User: The target is a Uma2 family endonuclease from a Chloroflexota bacterium.

Target sequence: MLKRSLATEFTAEQYLALEDVSDTKHEFYDGKIYDMAGGTPDHNLVSANMITALNNALAQTPCRVFDSDMRILIEDEELYTHPDVSVVCGKMQFDPKSKSTLTNPIVLVEAMSPSTRAYDRGAKFKFYKKIPSLQELVLVESERAHVEVLRRIPRGQWTIEIYNDLDAVAVLKTIEGEISLRQIYAKVTWLD

Starting minibinder: KKEDKFEFEEDEDDRELAIEIFKKLMKKIEKMKKSGPGNSDIPKKIKELLQIMIKLAKSLGKDQ

Computed backbone of the complex, before any changes:
Amino acid sequence: MLKRSLATEFTAEQYLALEDVSDTKHEFYDGKIYDMAGGTPDHNLVSANMITALNNALAQTPCRVFDSDMRILIEDEELYTHPDVSVVCGKMQFDPKSKSTLTNPIVLVEAMSPSTRAYDRGAKFKFYKKIPSLQELVLVESERAHVEVLRRIPRGQWTIEIYNDLDAVAVLKTIEGEISLRQIYAKVTWLD
Amino acid sequence: KKEDKFEFEEDEDDRELAIEIFKKLMKKIEKMKKSGPGNSDIPKKIKELLQIMIKLAKSLGKDQ
Repeated sequence: MLKRSLATEFTAEQYLALEDVSDTKHEFYDGKIYDMAGGTPDHNLVSANMITALNNALAQTPCRVFDSDMRILIEDEELYTHPDVSVVCGKMQFDPKSKSTLTNPIVLVEAMSPSTRAYDRGAKFKFYKKIPSLQELVLVESERAHVEVLRRIPRGQWTIEIYNDLDAVAVLKTIEGEISLRQIYAKVTWLD
Repeated sequence: KKEDKFEFEEDEDDRELAIEIFKKLMKKIEKMKKSGPGNSDIPKKIKELLQIMIKLAKSLGKDQ
């Protein structure tokens, strides 16, 4: 799916100034500002369910869970984006240009639709790998039971664990947490 | 499908996005002028938003 973008280039400061007053979110990469599509109800629901599950699992830890309004900067690419969920533990680090833009998440979650699956799994993962603190990326399909946990291991490598049964329990080793797929997919419209 | 490359470059429909943002910026600047009491950062933010509007206007005019 093609993203709408503005025809001219902007600085990161101009992008951040736009975002401070915008009613909708945009991404920024290589001087270009890109529109972000809204989510479907099931996309938004699985994102909310993930936030609930992560907050419960992390309740007694120094970790914070944020929704998609938390902007993330991938410093090596100067990419500003809004993952559906982000987790940071301990001291939060921020972009010098923006005290509301996080640079050190340890877990990110993307709720996927069929139209965004290839992008999220391919290109966006390549960018996310450049976040030094990131240890796990969780990809959640919103229109069927399918969860992938991509986990950083030594030597710059990543493993993938796939969970595609509602009775399965997804393991997030980084936070020593377990999240059942029934919790992730609670009340989605395609379950009966 | 070969969508494994990251592609932020978009074609043609960006005129509508530019118009949408231009209109929203005009509205926000008017609100900031009315409700920005004494914060020294407000004039700087308005200047930055005006620079964005100028860039948008140039892009829209370039397409004729």

Expert: All structures and binding changes discussed here are computational predictions, not experimental observations.

User: I need a binder at least as good as the incumbent, the best design so far. Is the L25I/K28L variant predicted to clear that bar?

Expert: No, it is predicted to fall short. Both substitutions lie in the binder's first helix. Neither the starting design nor the variant is placed reliably on the target, so contacts cannot explain the drop.

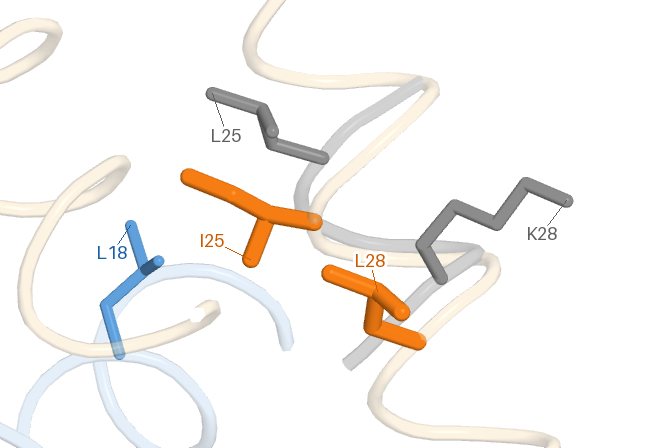
L25I/K28L near target L18, with old side chains gray, new ones orange and target residues blue. Only one of the repeated predictions is pictured each time, with dashes for its possible hydrogen bonds; a bond that most other predictions lack is treated as absent in the text.

User: Does L49Y bring about stronger predicted binding than the incumbent's?

Expert: No, predicted binding weakens. This puts a larger, aromatic side chain in the second helix, but the binding mode remains uncertain and the cause is unclear.

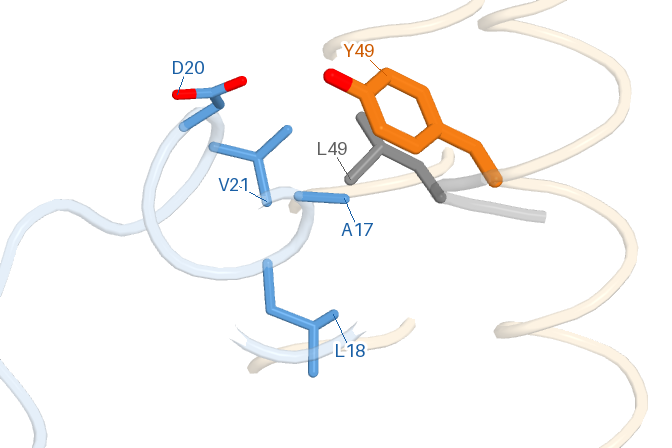
L49Y with target A17, L18, D20 and V21.

User: Is modelled binding preserved, improved or reduced following L56W?

Expert: Reduced, in the model. A bulky tryptophan farther along the second helix also leaves the binder without a well-defined position.

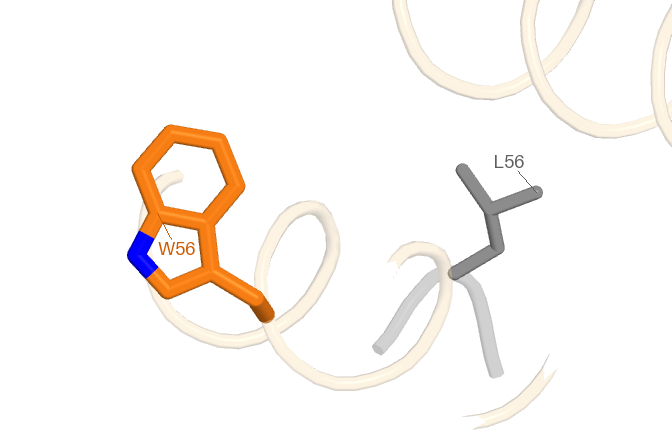
L56W, with no target residue close enough to show.

User: Is the E10Y/L56R variant expected to bind less or more avidly than the incumbent?

Expert: Less avidly, by prediction. A loop loses a negative charge and the second helix gains a positive one. With no dependable placement, neither substitution can be singled out, and the starting design remains the incumbent.

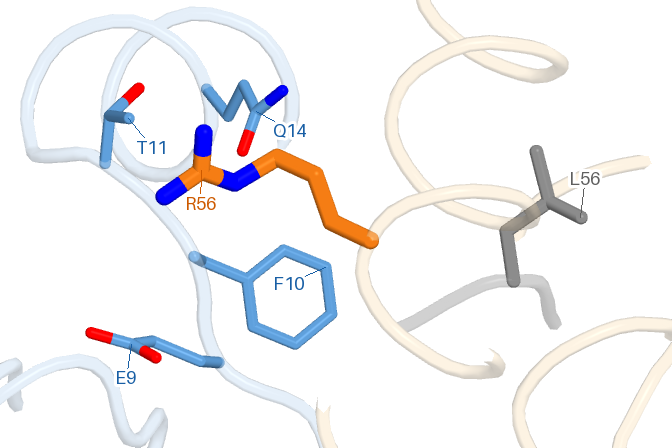
L56R with target E9, F10, T11 and Q14.

User: What is the expected effect of A18S on binding?

Expert: It is expected to enhance binding. The binder now has a well-defined position, in which S18, in the first helix, hydrogen-bonds to the backbone of target A7. Alanine has no hydroxyl to offer, so this small polar addition plausibly helps anchor the helix against the target's loop. A18S is carried forward.

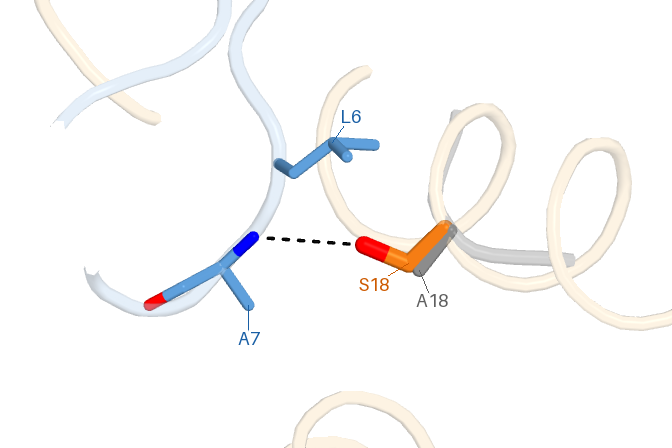
A18S with target L6 and A7.

User: Would ordering I52K give me a better binder than I have now?

Expert: No, the prediction is a far worse one. Binder I52, in the second helix, rests against target F10, Q14 and L18. With lysine, the model can no longer place the binder reliably, probably because a charge is costly to bury in this largely hydrophobic patch.

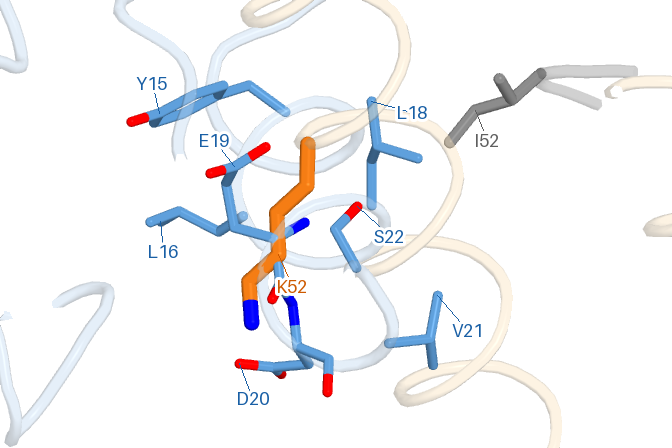
I52K overlaid on the earlier complex, near target residues including L18 and V21.

User: Does S59L at least match the incumbent in predicted binding?

Expert: No, it is predicted to fall far short. Binder S59, late in the second helix, only grazes target A7, yet leucine leaves the binding mode unresolved. There may be little room here, though so light a contact hardly explains so large a loss.

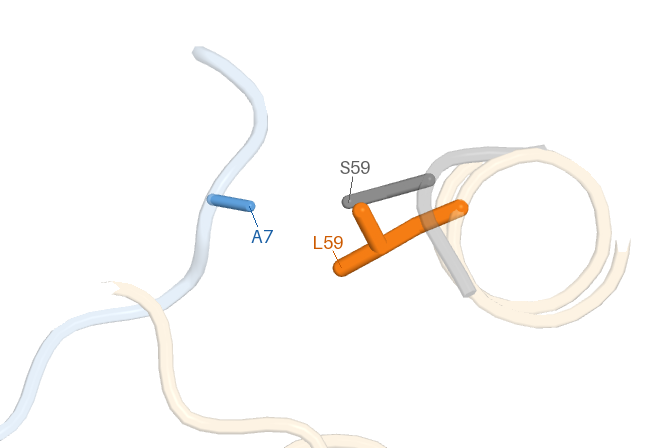
S59L with target A7.

User: Does E10M/K55I strengthen computed binding?

Expert: No, computed binding weakens sharply, and the placement becomes uncertain. Binder E10, in a loop, has no persistent target contact. Binder K55, in the second helix, lies against target T8 and F10 and hydrogen-bonds to Q14 and the backbone of E9. Isoleucine cannot make those side-chain bonds, which is a likely cause, but the two substitutions are not tested separately.

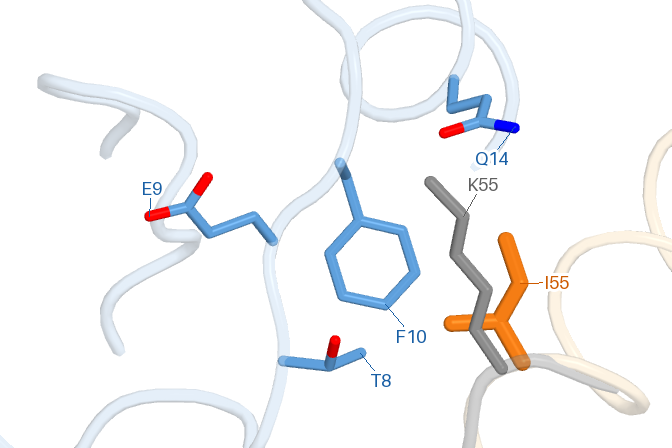
K55I with target T8, E9, F10 and Q14.

User: Does K28Y preserve, improve or reduce predicted binding?

Expert: It greatly reduces predicted binding. In the incumbent, K28 reaches from the first helix to lie against target V21, while the tyrosine variant finds no dependable position. The site may need lysine's flexibility, its charge or both.

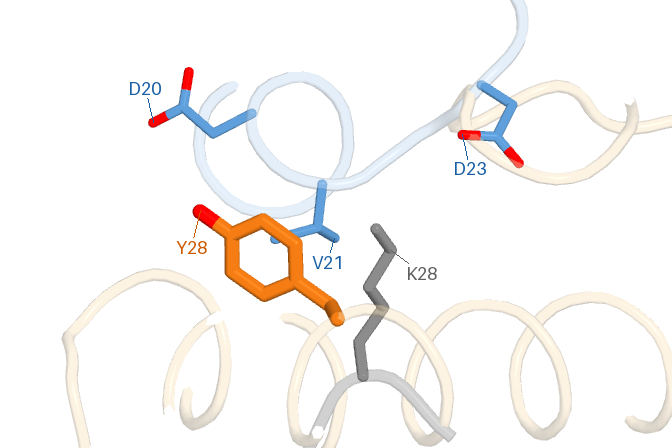
K28Y overlaid on the earlier complex, with target D20, V21 and D23.

User: Should I expect the I52V variant to bind less or more avidly?

Expert: About equally avidly, in the model. The shorter valine keeps isoleucine's contacts with target F10 and Q14 but loses L18. Elsewhere, binder F6 loses contact with target Y119, and binder E48 with target A17. Set beside the lysine result, this suggests that staying hydrophobic matters more here than exact size. The incumbent keeps I52.

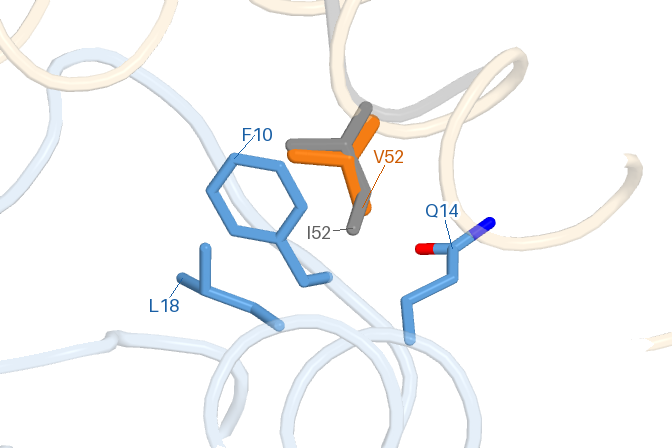
I52V with target F10, Q14 and L18.

User: What is the expected effect of K28L alone?

Expert: It is expected to diminish binding greatly, and the binder's position again becomes uncertain. Leucine might seem a natural partner for target V21, but it fares poorly, like tyrosine. Both remove a positive charge near the target's acidic D23, which may be the shared problem, although this incumbent shows no salt bridge there.

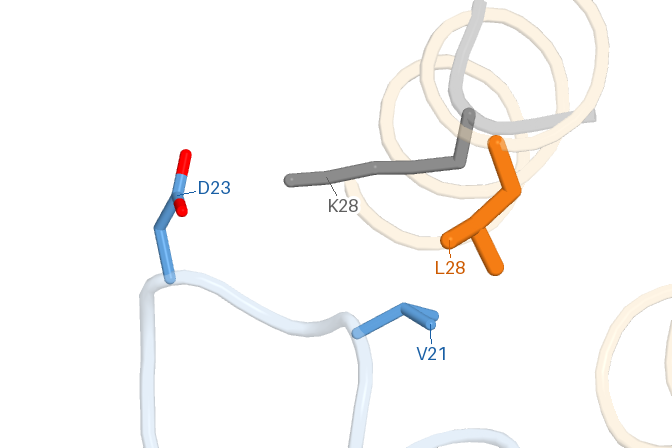
K28L overlaid on the earlier complex, with target V21 and D23.

User: Would ordering I21Y give me a better binder?

Expert: No, a much worse one is predicted. Binder I21, in the first helix, nestles against target L6 and L18. Tyrosine leaves no reliable binding mode, perhaps because its ring and hydroxyl fit poorly in a space suited to a compact aliphatic group.

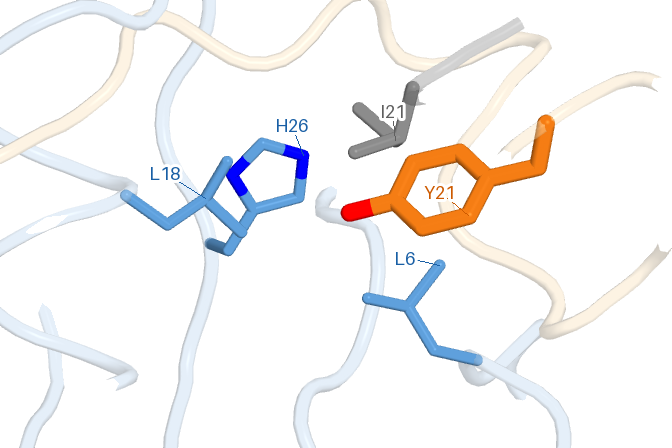
I21Y overlaid on the earlier complex, with target L6, L18 and H26.

User: I still need something at least as good as the incumbent. Does K24M clear that bar?

Expert: Yes, it is predicted to surpass it by a wide margin. Binder K24, in the first helix, makes no lasting target contact, whereas methionine settles against target S22. The backbone of binder E12 also gains a hydrogen bond to target S5. An uncharged, flexible side chain may let the binder seat more closely. K24M joins A18S in the incumbent.

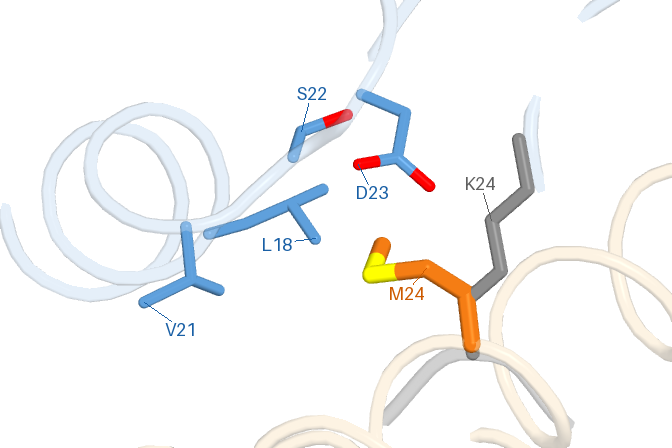
K24M with target L18, V21, S22 and D23.

User: Does L17F/E48I bring about stronger predicted binding?

Expert: Yes, stronger binding is predicted. In the first helix, F17 keeps leucine's contacts with target R4, S5, L6 and D35 and adds H26. In the second, I48 keeps glutamate's contact with target A17 and adds E13 and Q14, while binder L49 also comes to touch target A17.

The larger ring may fill its site better, and isoleucine removes a negative charge near target E13. Either or both could account for the gain, and both are carried forward.

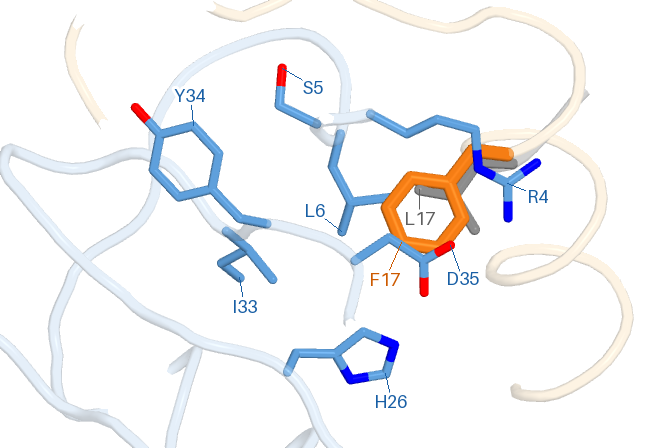
L17F with target residues including R4, S5, L6, H26 and D35.

User: Is modelled binding preserved, improved or reduced following D13E?

Expert: Roughly preserved, in the model. Binder D13, in the strand, forms a salt bridge with target K32. The longer glutamate lies against target R4 instead, the binder shifts, and its S18 loses the hydrogen bond to target A7. These contacts do not make clear why the result is level. The incumbent keeps D13.

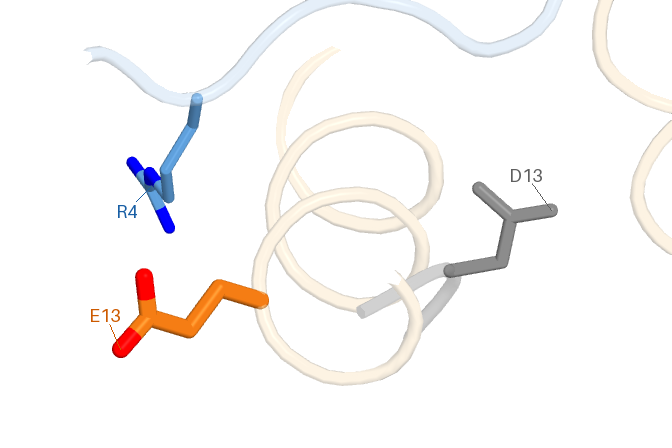
D13E with target R4.

User: Which design comes out best overall?

Expert: The one carrying L17F/A18S/K24M/E48I. It has a confidently modelled interface and is predicted to bind far better than the starting design.

Final sequence: KKEDKFEFEEDEDDREFSIEIFKMLMKKIEKMKKSGPGNSDIPKKIKILLQIMIKLAKSLGKDQ

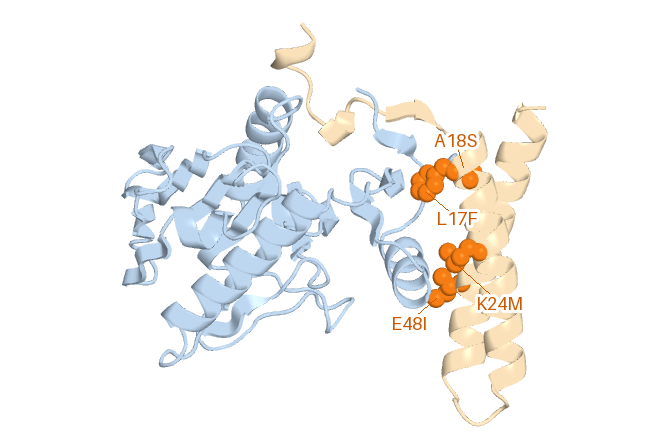
The final complex, with the target pale blue, the binder pale orange and the substituted side chains as orange spheres.

User: What does this target want from a binder?

Expert: The predictions favor hydrophobic contact from both helices, supported by specific polar bonds. In the first helix, that means a large nonpolar residue such as F17 by target L6 and H26, a small hydrogen-bond donor at 18 for the backbone of target A7, a compact aliphatic residue at 21 against target L6, and methionine at 24 against target S22. Lysine is favored at 28, where the final design adds a salt bridge to target D23.

In the second helix, they favor nonpolar I48 and L49 over target A17, isoleucine or valine at 52 against target F10 and Q14, and K55 bonding to target Q14 and the E9 backbone. The support for F17, I48 and K55 comes from paired substitutions.

The binder's N-terminal stretch also contributes in the model. Its F8 sits among target Y29, Y34, L79 and F127, its E12 and D14 make backbone hydrogen bonds with the target's strand around S5, and its E7 and E20 pair with target K3 and R4, though none of these positions is varied. Either acidic residue is tolerated at 13.

The predictions argue against lysine at 52, tyrosine at 21, leucine at 59, and trading K28 for leucine or tyrosine.